Q: The target is a RICIN domain-containing protein from Pseudomonas.

Target sequence: MKNEATPRDTTPPKKTPKDAPGAAIRIPDGVYKIYTSLTNAHIIDMSLSGGIIDDHNVKLFHDNNEPESTWKISYISAHDAHIINNGKLSQLMLKVIGDSGVYASYDTSSQSRAYHWVFKSAGTNVVYIESKASGDVLDVEDSNTADNTRILAGPYKGSANQKFKLVKIGNL

Starting binder: NEEDEKEDEKIEEGFLDLLSKMNFAEQHEVYIGLKKAKKIKDPKEKRKYEKKLLKKHQKQMAEKAAAQ

Folding the sequences together gives this model.
Amino acid sequence: MKNEATPRDTTPPKKTPKDAPGAAIRIPDGVYKIYTSLTNAHIIDMSLSGGIIDDHNVKLFHDNNEPESTWKISYISAHDAHIINNGKLSQLMLKVIGDSGVYASYDTSSQSRAYHWVFKSAGTNVVYIESKASGDVLDVEDSNTADNTRILAGPYKGSANQKFKLVKIGNL
Amino acid sequence: NEEDEKEDEKIEEGFLDLLSKMNFAEQHEVYIGLKKAKKIKDPKEKRKYEKKLLKKHQKQMAEKAAAQ
Repeated sequence: MKNEATPRDTTPPKKTPKDAPGAAIRIPDGVYKIYTSLTNAHIIDMSLSGGIIDDHNVKLFHDNNEPESTWKISYISAHDAHIINNGKLSQLMLKVIGDSGVYASYDTSSQSRAYHWVFKSAGTNVVYIESKASGDVLDVEDSNTADNTRILAGPYKGSANQKFKLVKIGNL
Repeated sequence: NEEDEKEDEKIEEGFLDLLSKMNFAEQHEVYIGLKKAKKIKDPKEKRKYEKKLLKKHQKQMAEKAAAQ
């Protein structure tokens, strides 16, 4: 059944998305571990493979207590969004590249919407992490819980592989 | 070759160690230098530049530590 109406006969209005995750929430500035709801024990990690200035792969890993598996989250009022800097290489920020790629990338300016994230409620202490560039959310590829599984950005599905728990471990 | 690969790994390890000890602004300065190094097409000249860059920033961090 189609819910769309076209009251004008020339140009229909653009339909706003109604499938978006729940309400946006502001995350207090801080240093966080970001656990997948798939296991509540694996975290979002930045790969140290490749060149230092290259885009770093972002992946799932067991909680290794290493600084590259921690993330500095800051709210930026001018953009009504958060930036997410790596805890070890703090000049690198989570970025959407292309259709679904998620990387930690060096940027001389944090003005691109590809670096801007909105946290949306997914239940008590659980969030979706949505890109302002695409509207896609962080997604553990194929719900695979093995170490080194890619973290991608994909369309909202509401599945457990798109749900994350934030644990604040320090202040900025 | 194997010697070049080992030397490049040592340089990379040096930069990772250096960056892990730096604040946001200090890391920015290292990244500016590394972007310049990426534009150097001759691998030998690039490696020479990176070694000089690494030593420069290591010296700066050592001087900061001594002043504290």

All structures and outcomes here are computed predictions, with no binding measurements behind them.

Would Q27L, in the binder's second helix, tighten or loosen the grip on the target?

A: Loosen it greatly, the predictions say. Q27 hydrogen-bonds to the target's loop backbone at K88, S90 and Q91. Leucine's side chain cannot do that, which may be why the variant has no reliable placement. The starting design remains the reference, the best so far.

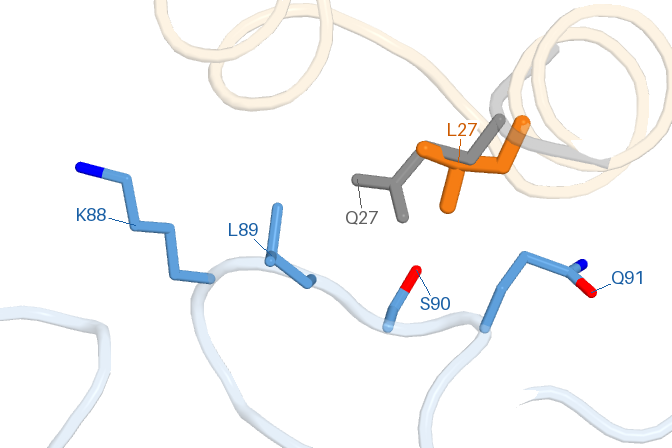
Q27L overlaid on the earlier pose near target K88, L89, S90 and Q91, with the old side chain gray, the new orange and target residues blue. Only one of the repeated predictions is pictured each time, with dashes for its possible hydrogen bonds; only those that persist from model to model count as bonds in the text.

Q: Do L19M in the first helix, plus Q27F and K38R in the second, give better affinity than the reference has?

A: Yes, better predicted affinity, and all three carry forward. The binder shifts, and position 19 moves from target L89 to I52. F27 gives up the backbone hydrogen bonds and lies against target Q91 and Y106, while R38 keeps the contact with I53 and the salt bridge to D54. Binder F24 also reaches Y106, though it loses a hydrogen bond to Q91. Aromatic packing may outweigh the losses, but no single replacement can take the credit.

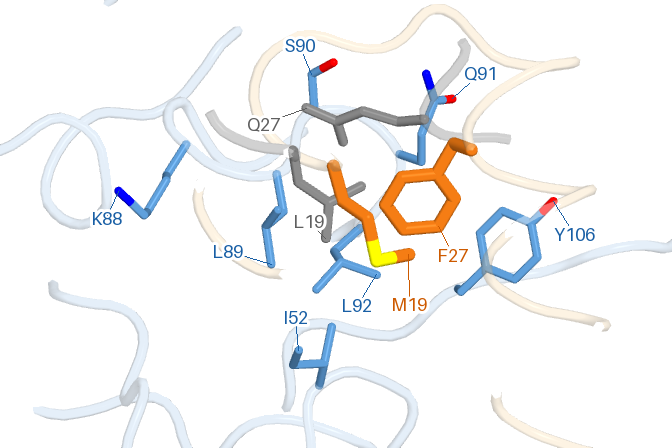
Q27F and L19M among target residues including I52, L89, Q91 and Y106.

Q: After F27A, does the binder attach better than before?

A: No, it is predicted to attach far less well. Alanine still touches target Q91 but falls short of Y106, suggesting that the ring's reach matters in this pose.

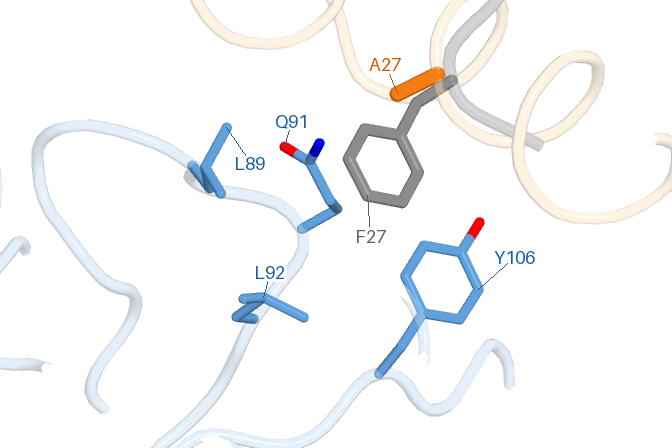
F27A beside target L89, Q91, L92 and Y106.

Q: Is binding lost with H28Y, one position along?

A: Yes, modelled binding declines sharply. H28 hydrogen-bonds to target Y106 and rests against it and T108. Tyrosine finds no lasting contact, and binder F24 loses Y106 too. The larger ring probably fits poorly here.

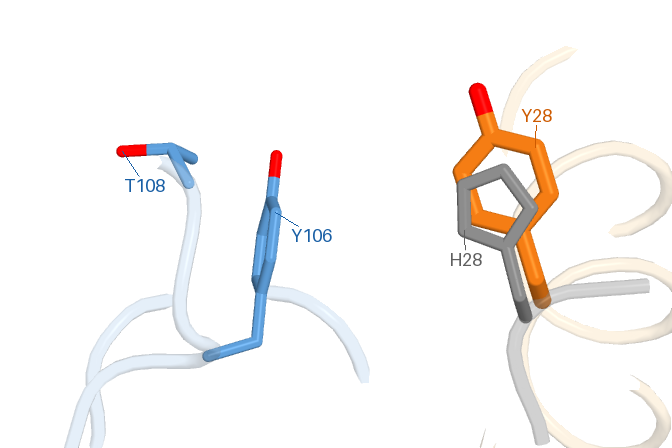
H28Y with target Y106 and T108.

Q: Rank R38Y against the reference: which binds more strongly?

A: The reference, by a wide predicted margin. Tyrosine still meets target I53 but cannot form the salt bridge with D54, so positive charge appears important at this spot.

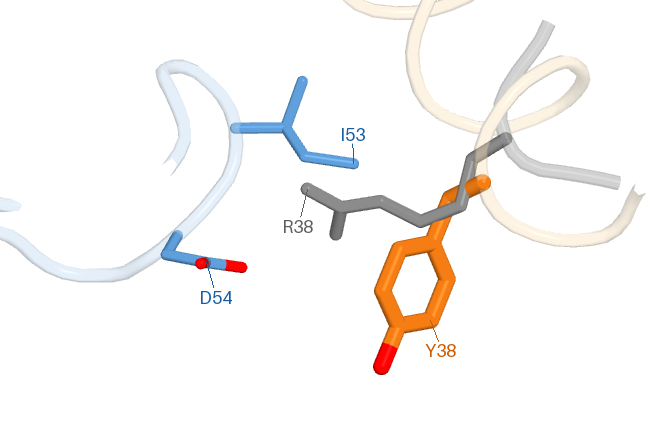
R38Y with target I53 and D54.

Q: Would N23L in the binder's loop, with F27W and Y31I in the second helix, strengthen the grip?

A: No, the expected grip is much weaker, and no convincing bound arrangement emerges. N23 only grazes target Q91, but F27 touches Q91 and Y106, and Y31 spans I53 and Y106. Disturbing both rings may be the cause, though the effects cannot be separated.

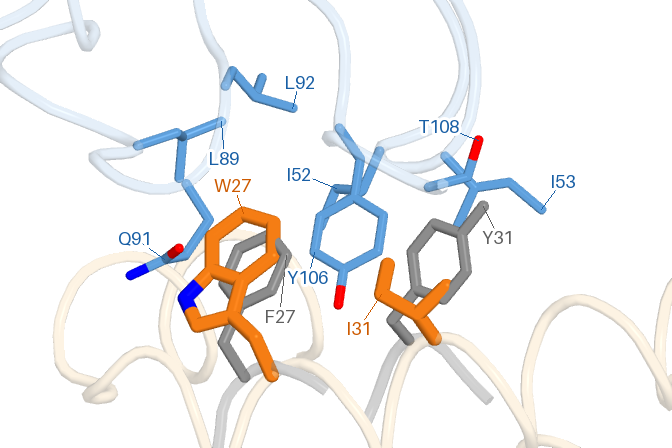
F27W and Y31I near target residues including I53, Q91 and Y106.

Q: Would L16M in the first helix, with F27H and Y31L, tighten or loosen the hold?

A: Loosen it severely in the prediction, which leaves the binder's position uncertain. In the reference, L16 leans on target I52. Both rings at 27 and 31 again change beside target Y106, a plausible cause, although the methionine could contribute.

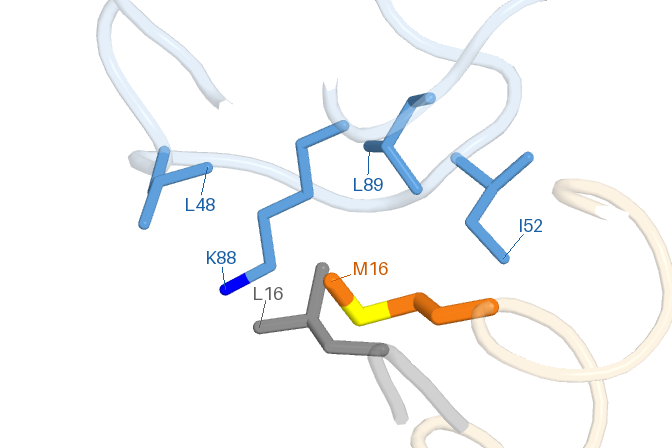
L16M with target L48, I52, K88 and L89.

Q: Does E12K, in the first helix, improve affinity over the reference?

A: Yes, computed affinity is better, and this becomes the reference. Glutamate simply lies against target I52. Lysine keeps that contact and adds hydrogen bonds to the backbone of L48, S49 and G50, presumably because its amino group can donate to carbonyl oxygens, as glutamate cannot. Elsewhere, binder L34 gains target I52, and binder F24 takes over from H28 at target T108.

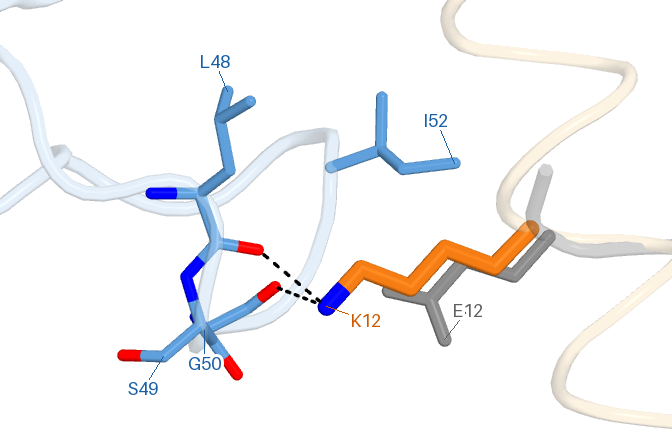
E12K with target L48, S49, G50 and I52.

Q: Does the binder attach better after K12R?

A: No, it is expected to attach less well. Arginine still hydrogen-bonds to target L48 and G50 and touches I52, but loses the hydrogen bond to S49. The charge is unchanged, so lysine's compact tip may suit this loop better.

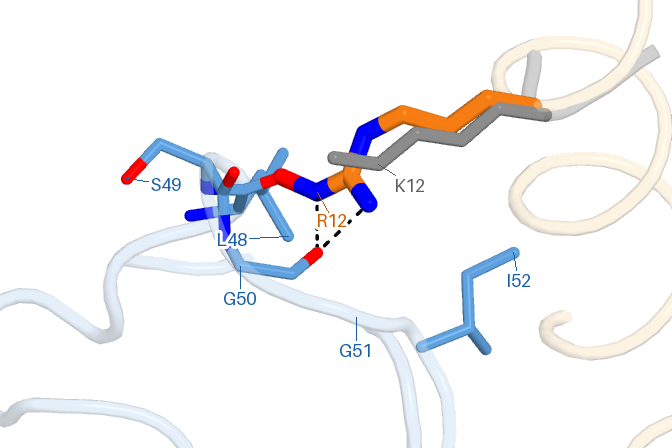
K12R beside the target stretch from L48 to I52.

Q: Is binding lost with K12P, L16D and Y31S together?

A: Yes, predicted binding falls steeply, with no dependable pose. Proline lacks lysine's hydrogen-bonding tip and can distort a helix, aspartate puts a charge where leucine meets target L48 and I52, and serine removes the ring against I53 and Y106. Any of these could be responsible.

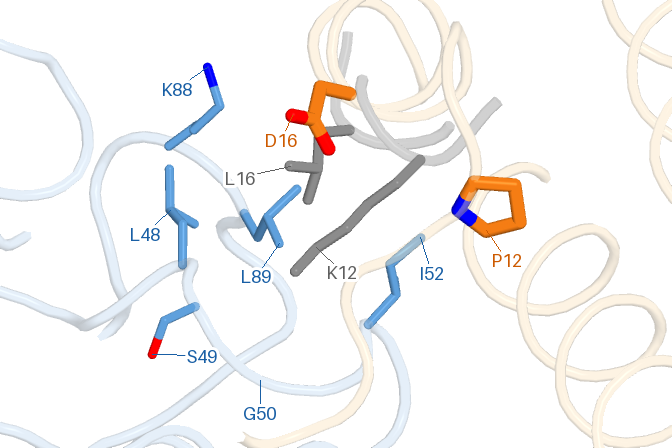
K12P and L16D overlaid on the earlier pose, near target residues including L48, S49, G50 and I52.

Q: Which binds more strongly, the reference or a variant with F24R in the second helix?

A: The variant appears stronger in the prediction and becomes the reference. Phenylalanine sits against target Y106 and T108, whereas arginine lies along Q91 and hydrogen-bonds to the backbone of D107. A flexible polar side chain may suit these surroundings better.

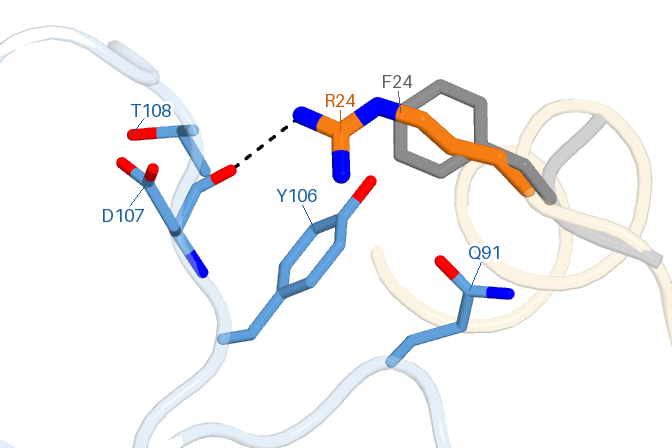
F24R with target Q91, Y106, D107 and T108.

Q: Would R24Q strengthen the grip?

A: No, modelled binding stays roughly where it was, and R24 is kept. Glutamine retains the contact with target Q91 without the bond to D107. That hydrogen bond therefore seems dispensable, and is unlikely to explain arginine's advantage over phenylalanine by itself.

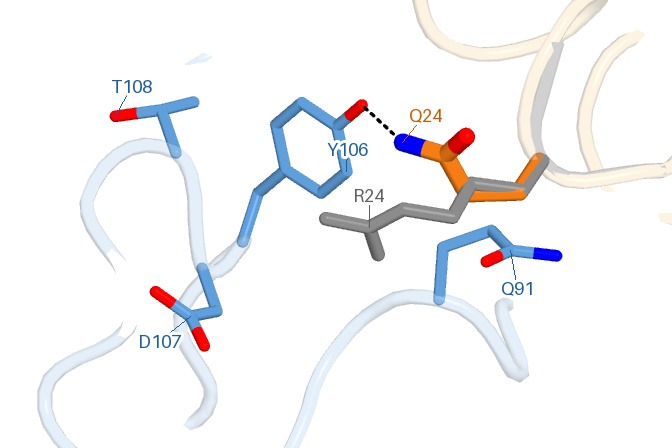
R24Q with target Q91, Y106, D107 and T108.

Q: Would K12M and S20I in the first helix, with L34R in the second, tighten or loosen the grip?

A: Loosen it considerably, by prediction. M12 has no stable hold on the target loop that lysine binds, and both position 34 and binder F15 lose target I52. I20 adds target L89 to its contact with K88, apparently without making up for those losses. Each replacement's share is unknown.

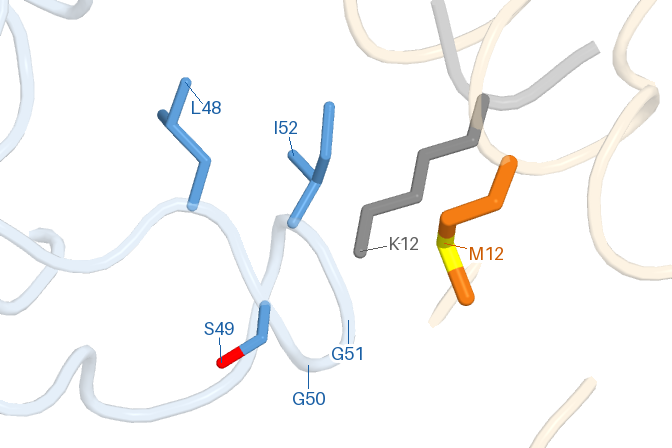
K12M beside the target stretch from L48 to I52.

Q: Do N23G, R24K and Y31E give better affinity than the reference has?

A: No, far poorer computed affinity. G23 still only brushes target Q91, and K24 keeps Q91 but drops the D107 bond, a loss that glutamine tolerates. E31 still touches target I53 and Y106, while binder H28 and L34 lose packing against Y106 and I52, respectively. A charge on that largely nonpolar patch is a reasonable suspect, but it is not tested alone.

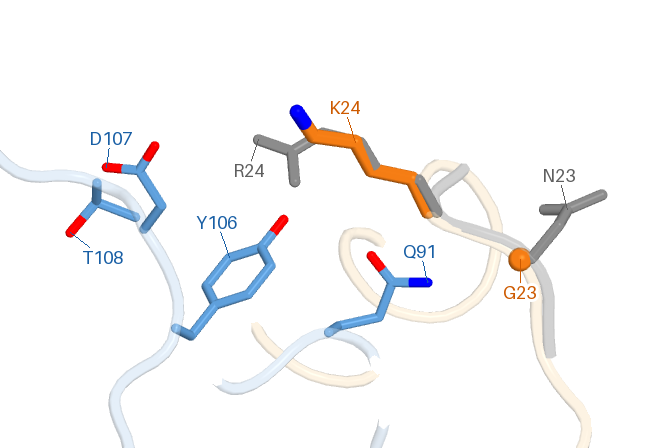
R24K and N23G with target Q91, Y106, D107 and T108.

Q: With F27L, does the binder attach better than before?

A: No, predicted attachment is much worse. Leucine keeps target Q91 but misses Y106, as alanine does, and binder L16 loses target I52. Being hydrophobic seems insufficient at position 27.

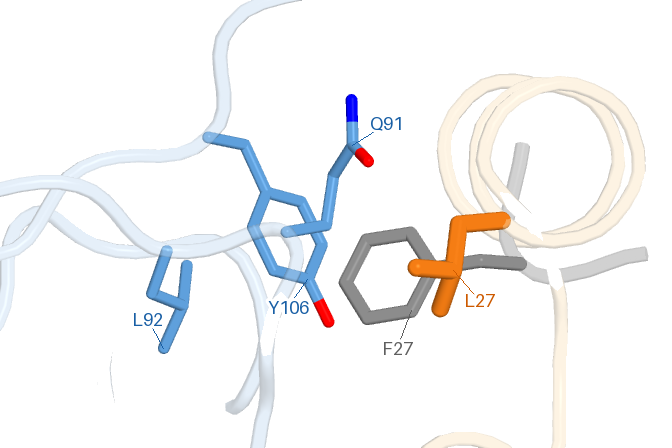
F27L with target Q91, L92 and Y106.

Q: Is binding lost with S20D?

A: Yes, computed binding declines greatly. Serine and aspartate both rest against target K88, and no salt bridge appears despite the opposite charges. The contacts do not explain this drop.

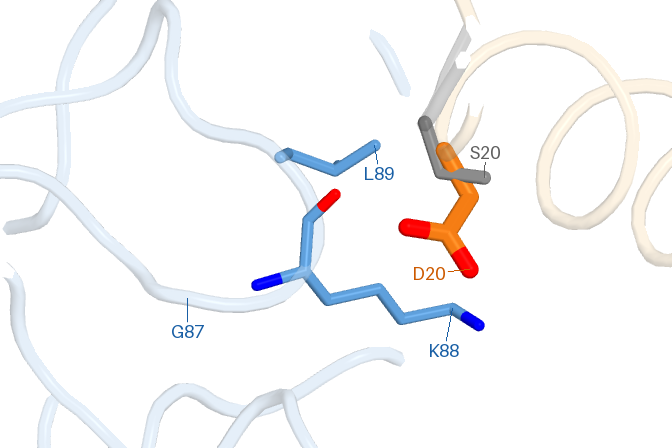
S20D with target G87, K88 and L89.

Q: Which design is best overall?

A: The one carrying E12K, L19M, F24R, Q27F and K38R, predicted to bind far better than the start, with a confidently modelled interface.

Final binder: NEEDEKEDEKIKEGFLDLMSKMNRAEFHEVYIGLKKARKIKDPKEKRKYEKKLLKKHQKQMAEKAAAQ

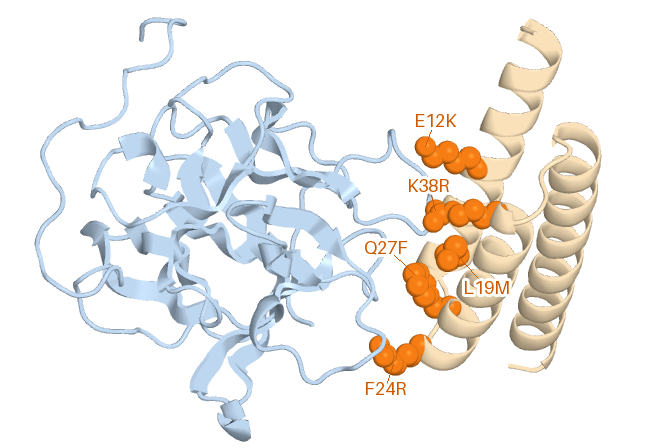
The final complex, with the target pale blue, the binder pale orange and side chains that differ from the start as orange spheres.

Q: What does this target want from a binder?

A: The predictions favor two helices that cover the target's loop residues I52, I53 and Y106, with polar contacts around them. On the first helix, lysine at 12 is preferred over glutamate or arginine for the target backbone from L48 to G50. Binder F15, L16 and M19, joined by L34 from the second helix, give I52 a nonpolar cover, though none is tested singly.

On the second helix, they favor arginine or glutamine at 24 beside target Q91, phenylalanine at 27 reaching Y106, histidine at 28 hydrogen-bonding to Y106, and a positive charge at 38 for D54. Binder Y31 looks worth keeping against I53 and Y106, although that evidence comes only from combined replacements.

They disfavor alanine or leucine at 27, tyrosine at 28 or 38, and aspartate at 20.